Side-chain substitutions in a minibinder against rcdA

An arginine stands out on the helical binding surface of rcdA, the regulator of CtrA degradation from Alphaproteobacteria. It offers a binder both a charged tip for pairing and a long aliphatic stem for packing, beside a stretch rich in leucine, alanine and threonine.

Target sequence: MSASDNGRAVAGSETIFFTRTYDEALDLVREARTYLAGRGKEDVRHLPVEANFGYAAESLRLTTRLTEGMAWLLYQRALQAEEITAAEAQKEECHLQHLEICLPEEPVCDPAILPEGLQSLLERSERLYQRLLRLDQQGQEAYRRANS

Starting minibinder, 66 residues: MLKKIAKINELLKRIYKTWEIVDERGELRKEGTPESMIKEPAKLKEFFENVEEILDSLVEVEEMPN

Co-folded model of the target and the binder:
């Protein structure tokens, strides 16, 4: 067992969570890509012009959440594979960032004006991002306890 | 996984560069071009194409060997 596991977690259980969560995130990425490249283009044509900017901003927020989430999950897999150490995993770039963008305190627009397909993706990406953030914070706390 | 992480970090840089445009365009900030984006379909189309390219690239990262 390498020294990179100083912030100990339940190894088997954690591996199962990361594998399932990674697959969930990837499925959501694929669904988002399919929606925005296909049905989403048709849906936006039927929006009032005032909603186009909200659609664009929320599409970018969706993309941001998924990309940040995938980055975080890959860092966790790299840690599990001992490609980085526990100390390296504490660097700022290995944590979820830009919470003000990914979890804004106020909505950019009334969500009801957005197509249902985008609303569904936004809700699911938000829940995924929030779950990853909790795991990130728990991992940081565990590391600090093990090294204090 | 480090090669995949490097690719995703490139995508994050593109994302946050794109957010500077949105914030400056008034949806999140009071900068002066949101109306030009709405009124100029080519700029909005370019924005959507950039988002689609980022998602395509993210899918392709997973297809890379570990």
């Amino acid at each position: 067992m390498s020294a990179s596991d100083n912030g100990r977690a339940v190894a088997g259980s954690e591996t199962i969570f990361f594998t399932r969560t990674y697959d969930e995130a990837l499925d959501l990425v694929r669904e988002a890509r399919t929606y925005l490249a296909g049905r989403g283009k048709e849906d936006v044509r039927h929006l009032p012009v005032e909603a186009n900017f909200g659609y664009a901003a929320e599409s970018l927020r969706l993309t941001t959440r998924l990309t940040e989430g995938m980055a975080w999950l890959l860092y966790q897999r790299a840690l599990q594979a001992e490609e980085i150490t526990a100390a390296e995993a504490q660097k700022e770039e290995c944590h979820l960032q830009h919470l003000e963008i990914c979890l804004p305190e106020e909505p950019v627009c009334d969500p009801a004006i957005l197509p249902e397909g985008l609303q569904s993706l936004l809700e699911r990406s938000e829940r995924l991002y929030q779950r990853l953030l909790r795991l990130d914070q728990q991992g940081q706390e565990a590391y600090r306890r093990a090294n204090s | 996984m480090l090669k995949k992480i490097a690719k995703i970090n490139e995508l994050l840089k593109r994302i946050y560069k794109t957010w500077e445009i949105v914030d400056e365009r008034g949806e999140l900030r009071k900068e002066g071009t949101p109306e030009s984006m709405i009124k100029e379909p080519a700029k909005l189309k370019e924005f959507f194409e950039n988002v689609e390219e980022i998602l395509d690239s993210l899918v392709e990262v997973e297809e890379m060997p570990n």

All structures and binding effects described here are computed, not measured.

That arginine, target R33, meets L55, D56 and V59 on the binder's second helix. The binder's first helix lays I5, I8, L12, I15, Y16 and W19 along the target from Y75 to L60. Each mutant is built on the best design so far and compared with it.

The L12F and L55D mutant of the binder is predicted to lose a great deal of affinity. In the starting design, binder L12 rests on target T67 and E68, and binder L55 on target A32, R33 and T63. The mutant cannot be placed reliably, so its contacts are unknown. Burying a carboxylate at position 55 is a plausible cost, although the larger ring at 12 may also interfere. Neither substitution is kept.

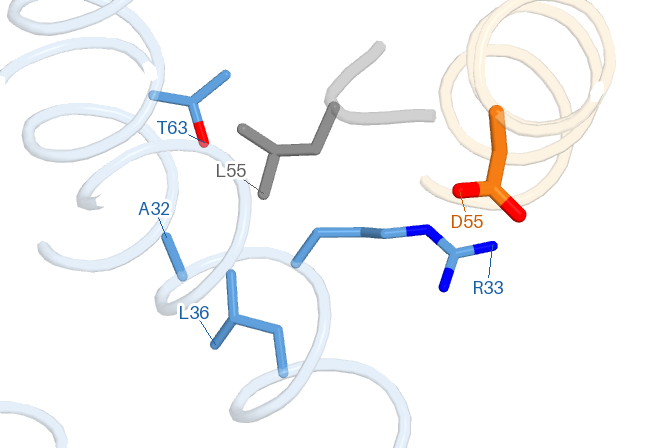
Binder L55D, laid onto the earlier design's pose near target A32, R33, L36 and T63, with the old side chain gray, the new one orange and target residues blue. The close-ups each come from a single predicted structure, whose polar contacts are dashed; only those that persist from model to model count as bonds in the text.

There is reason to expect that E52W with D56F makes binding much weaker. Binder E52 and D56 form salt bridges with target K41 and R33, respectively, and the model finds no dependable arrangement once both are aromatic. The rings may be too bulky for this edge of the site, but their separate effects are unknown. The starting design stays.

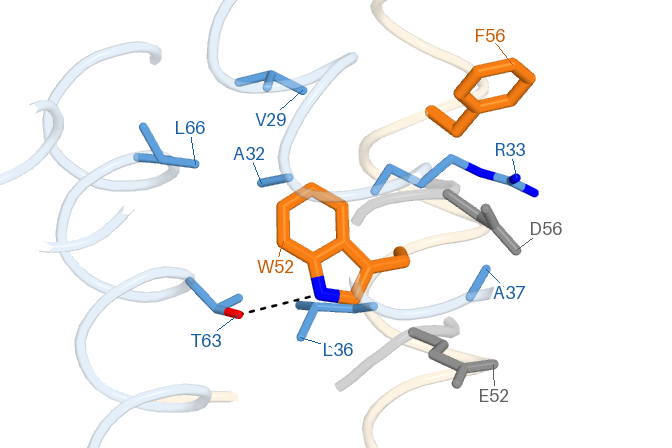
Binder E52W and D56F near target A32, R33, L36 and A37.

Relative to the best design so far, E27F with N66W makes the predicted interaction neither stronger nor weaker. Binder F27 lies against target F53, which the glutamate only grazes, and W66 gives the binder's previously unengaged end a contact with target L74 and R77. Meanwhile, binder V22 leaves target F53 and binder M1 loses its backbone hydrogen bond to target E83. Gains and losses may cancel, and the pair is dropped.

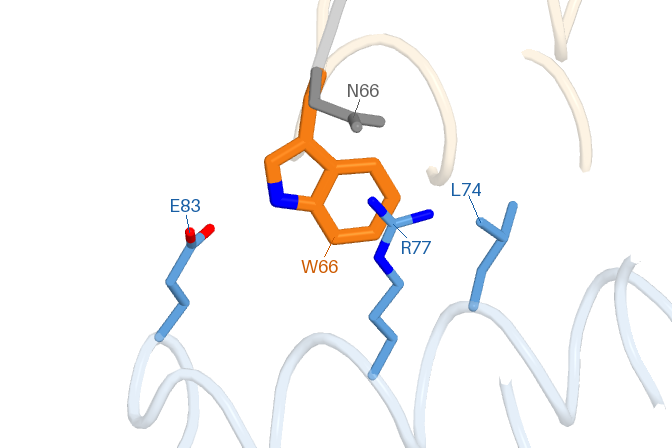
Binder N66W with target L74, R77 and E83.

M1S with G26E is predicted to be beneficial for binding. Binder S1 gives up the methionine's packing against target R77 and A78 but retains the backbone hydrogen bond to target E83. Binder E26 brushes target F53 and V108, where glycine has no lasting contact, and binder M37 loses touch with target F53. These contacts do not explain the gain. Both substitutions are carried forward.

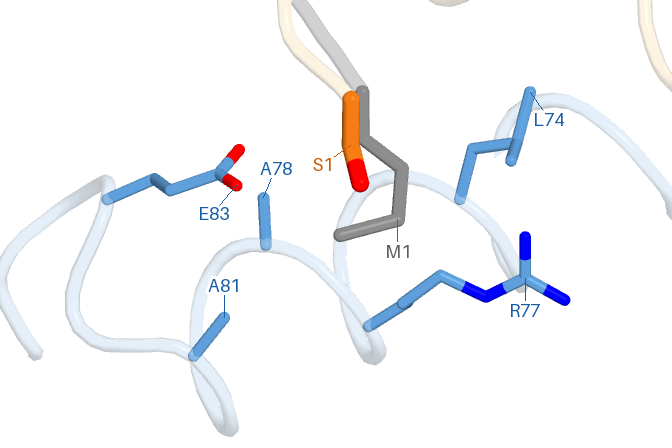
Binder M1S with target R77, A78, A81 and E83.

The binder next receives F48L and E62L, and the computed outcome is an improvement. Binder L48 covers target Y55 and A56, as the phenylalanine does. At binder position 62, glutamate hydrogen-bonds to target Y22 and touches L26, whereas leucine sits among target L26, V29 and M70. A nonpolar side chain plausibly suits that patch better, though the credit cannot be divided. Binder E63 also gains a salt bridge with target R30. This mutant becomes the best design so far.

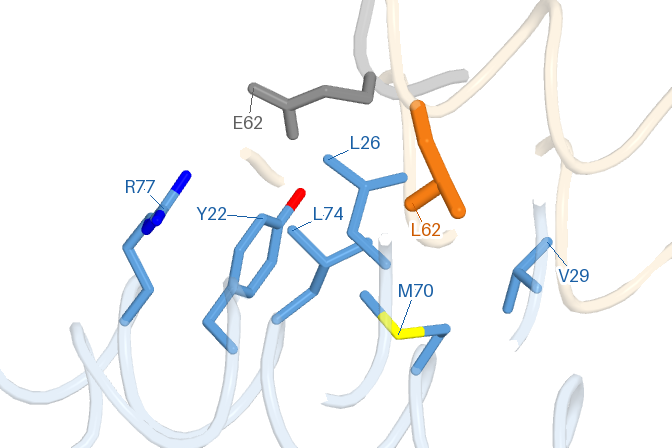
Binder E62L with target Y22, L26, V29 and M70.

The expectation is that I15L with L58Q greatly weakens binding. Binder L15 keeps the isoleucine's contacts with target T63 and T67 but loses T64. Binder Q58 stays against target V29 and T67 and adds a hydrogen bond to the latter. That bond may not repay the cost of stripping water from an amide in a space that suits leucine. The pair is set aside.

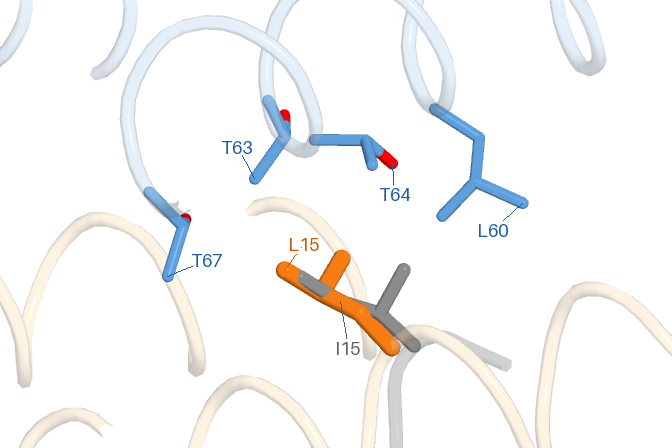
Binder I15L with target L60, T63, T64 and T67.

The E52L and D56T mutant keeps roughly the same predicted affinity. Binder L52 trades the salt bridge with target K41 for packing that spans target L36 and A37, while binder T56 replaces the salt bridge to target R33 with a hydrogen bond. The charges therefore seem replaceable, which suggests that bulk or shape is the difficulty with aromatic rings here. The design retains E52 and D56.

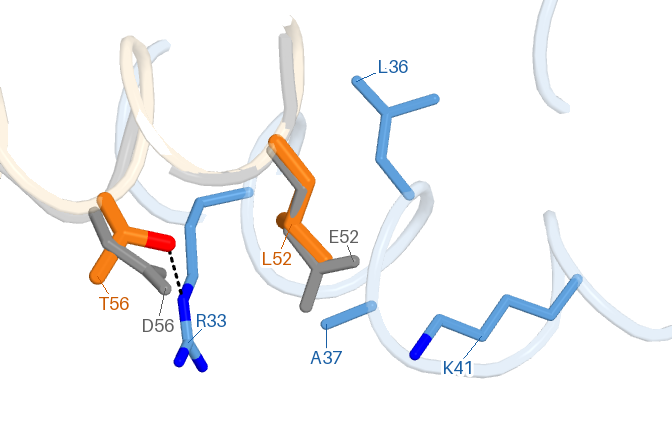
Binder E52L and D56T with target R33, L36, A37 and K41.

The model suggests that L12H with F47M makes binding neither stronger nor weaker. Binder H12 still touches target E68 but no longer T67, and binder M47 still touches target A56 but no longer L60. A new contact between binder L44 and target F53 may offset the thinner packing. Neither substitution is adopted.

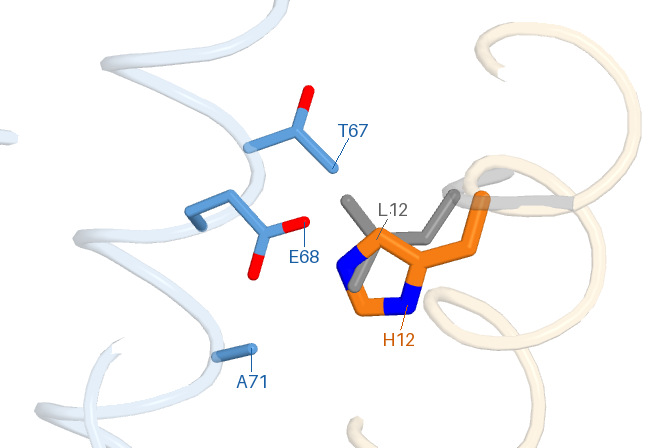
Binder L12H with target T67, E68 and A71.

Compared with the best design so far, L2R with E63K leaves the modelled interaction about as strong. Binder L2 leans on target E83, whereas R2 hydrogen-bonds to that residue's backbone and forms a salt bridge with target E88. At the other end, binder K63 loses the glutamate's salt bridge with target R30 and finds no regular partner. One ion pair may simply stand in for the other, and the mutant is not retained.

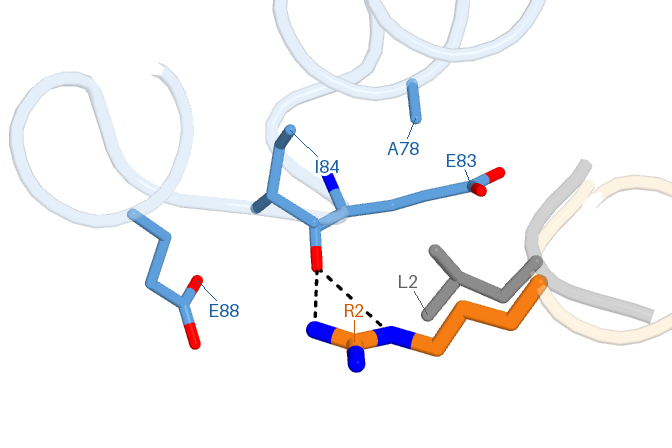
Binder L2R with target A78, E83, I84 and E88.

S1R with Y16I is expected to be detrimental to binding. Binder R1 adds packing against target R77 and meets target E83 through a salt bridge instead of a backbone hydrogen bond. Binder I16, however, reaches only target H98, whereas tyrosine also covers target T64 and I101 and hydrogen-bonds to E68. Losing the ring's reach and its hydroxyl is the likelier cause, although the substitutions are not tested apart. Both are discarded.

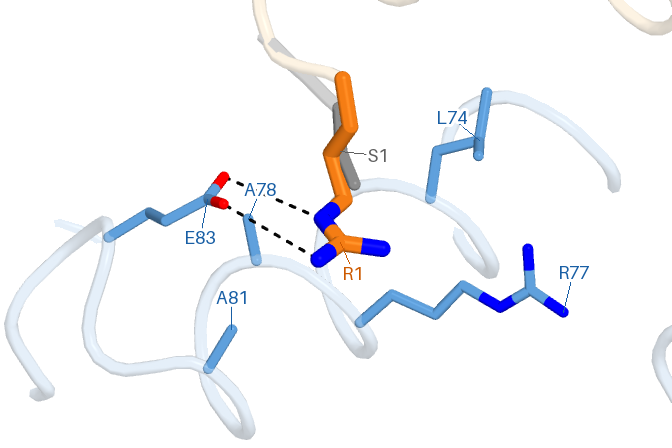
Binder S1R with target R77, A78, A81 and E83.

With I8V and L12M in the binder, the predicted outcome is essentially no change. Binder V8 touches target A71 just as isoleucine does, and binder M12 takes over the leucine's contacts with target T67 and E68. These conservative exchanges appear to preserve the nonpolar face of the first helix, and the best design so far stands.

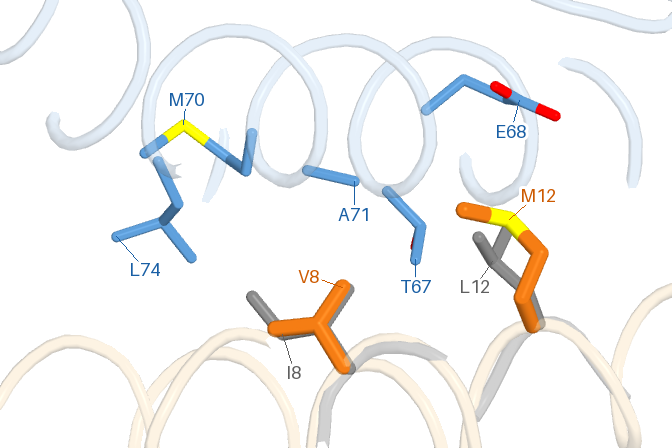
Binder L12M and I8V with target T67, E68, A71 and L74.

The prediction is that K4S with D56Q leaves binding about the same. Binder S4 scarcely reaches target L74, against which the lysine rests, but binder I8 picks up that contact. Binder Q56 hydrogen-bonds to target R33 in place of the aspartate's salt bridge, again suggesting that a neutral partner suffices there. Neither is carried forward.

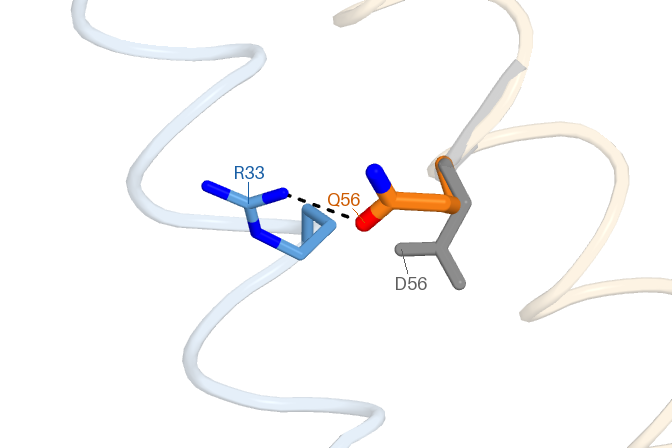
Binder D56Q with target R33.

The V51Y and L62Y mutant loses affinity in the model. Binder Y51 keeps the valine's contacts with target S59 and L60, reaches L36 and hydrogen-bonds to the backbone of target A56. Binder Y62 stays on target L26 and M70 but exchanges V29 for Y22. The contacts alone do not account for the decline, though large rings with polar tips may fit poorly where aliphatic side chains sit. The pair is rejected.

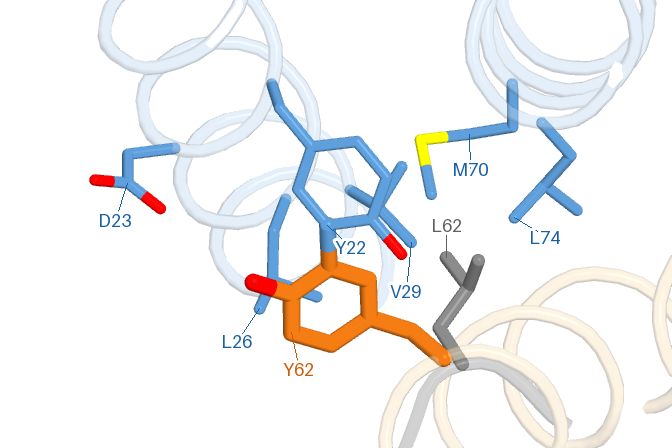
Binder L62Y with target Y22, L26, V29 and M70.

There are grounds to expect that L12S with D56A neither strengthens nor weakens binding. Binder S12 replaces the leucine's packing on target T67 and E68 with a hydrogen bond to E68. Binder A56 still touches target R33, without a salt bridge. Both positions seem to accept small side chains, but the design keeps L12 and D56.

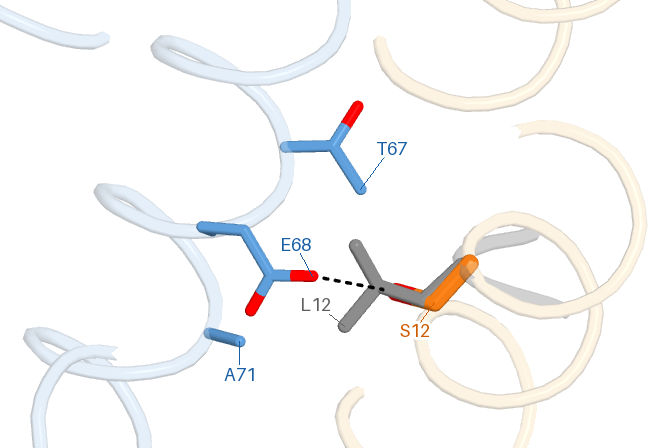
Binder L12S with target T67, E68 and A71.

Against the best design so far, L2H with I15L makes little difference to the computed interaction. Binder H2 only skims target E83, losing the leucine's packing and backbone hydrogen bond, and binder L15 again holds target T63 and T67 without T64. Because I15L is tolerated here, L58Q is the probable source of the large loss in the I15L and L58Q mutant. L2H and I15L are not kept.

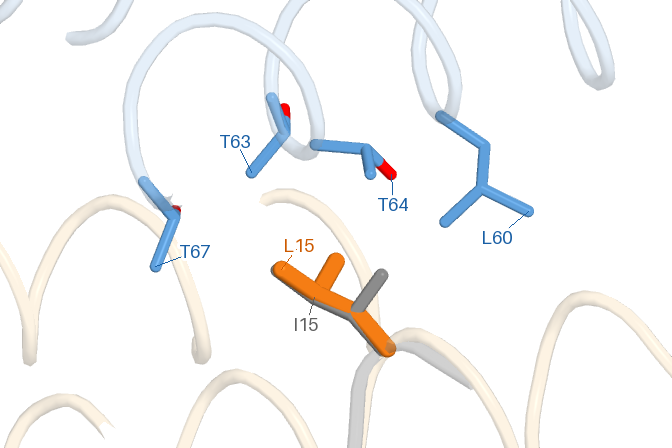
Binder I15L beside target L60, T63, T64 and T67.

L2I with I15V is predicted to be neutral for binding. Binder I2 remains against target E83, though without the backbone hydrogen bond. The shorter binder V15 retains target T64 and lets go of T63 and T67. Position 15 thus appears to accept several branched aliphatic shapes, and the best design so far is unchanged.

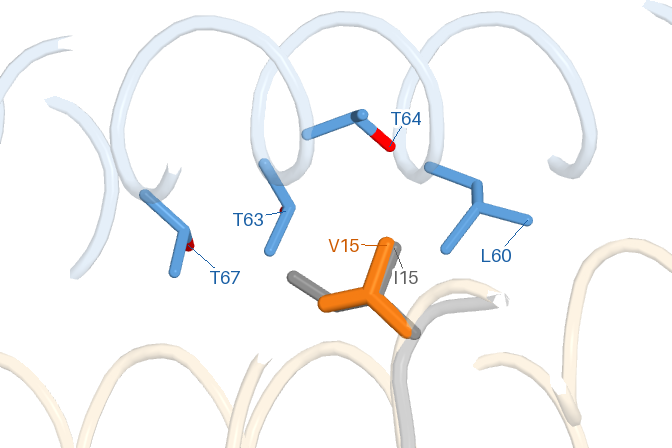
Binder I15V with target L60, T63, T64 and T67.

When V51A and L55I are introduced, the modelled outcome for binding is a decline. Binder A51 hardly reaches target S59 and L60, where valine makes firm contact. Binder I55 keeps target A32, R33 and T63 but loses L36. A gap left by alanine, a poorer fit of the β-branched isoleucine, or both could be responsible. V51 and L55 stay in the binder.

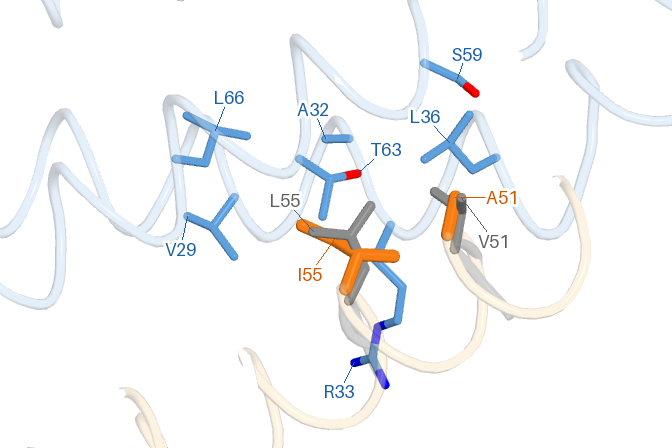
Binder L55I and V51A with target A32, R33, L36, S59 and T63.

The expectation is that P41Q with F47I strengthens binding. Binder Q41 lightly touches target N52, where proline has no stable contact, and binder I47 sits on target A56 and L60 as phenylalanine does. Nearby, binder L44 gains contact with target F53. Removing a proline may let the second helix form more regularly, and isoleucine may fit more snugly, but neither effect is isolated. Both substitutions are kept.

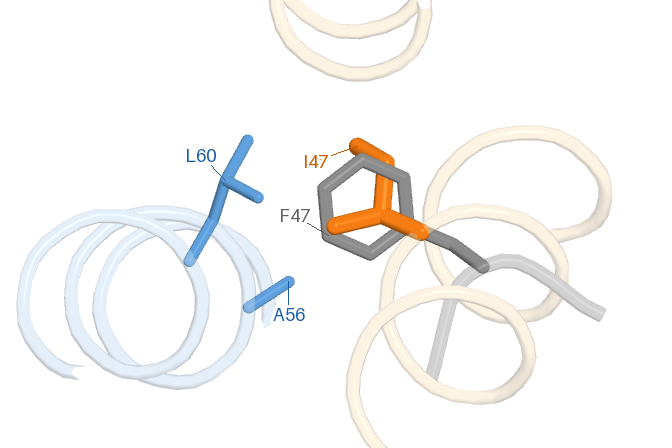
Binder F47I with target A56 and L60.

The best design overall carries M1S, G26E, P41Q, F47I, F48L and E62L. It is predicted to bind far better than the start, and its interface is modelled with confidence.

Its sequence: SLKKIAKINELLKRIYKTWEIVDEREELRKEGTPESMIKEQAKLKEILENVEEILDSLVEVLEMPN

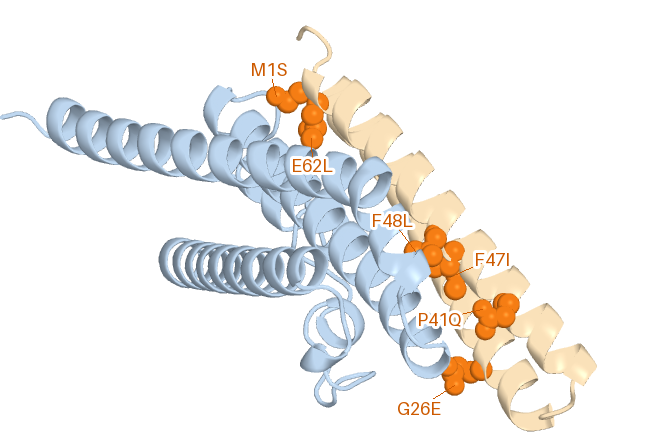
The whole final complex, with the target pale blue, the binder pale orange and the side chains that differ from the start as orange spheres.

Against rcdA, the predictions favor two helices with a largely aliphatic binding face. On the binder's second helix, I47, L48 and V51 cover the target from Y55 to L60, L55 meets target A32, R33 and T63, and L58 and L62 lie around target V29. Medium-sized nonpolar side chains suit this row. On the first helix, binder position 15 accepts isoleucine, leucine or valine, while Y16 and W19 combine aromatic packing with hydrogen bonds to target E68 and T64, respectively. The tyrosine appears worth keeping; the tryptophan is never varied, so its role rests on the modelled structure alone.

The predictions allow more freedom at binder positions 2, 4 and 12, and the salt bridges to target R30, R33 and K41 appear replaceable. With the caution that every substitution is tested in a pair, they favor avoiding charged or polar side chains at binder positions 55 and 58, paired aromatic rings at 52 and 56 or at 51 and 62, alanine at 51 together with isoleucine at 55, and possibly proline within the second helix.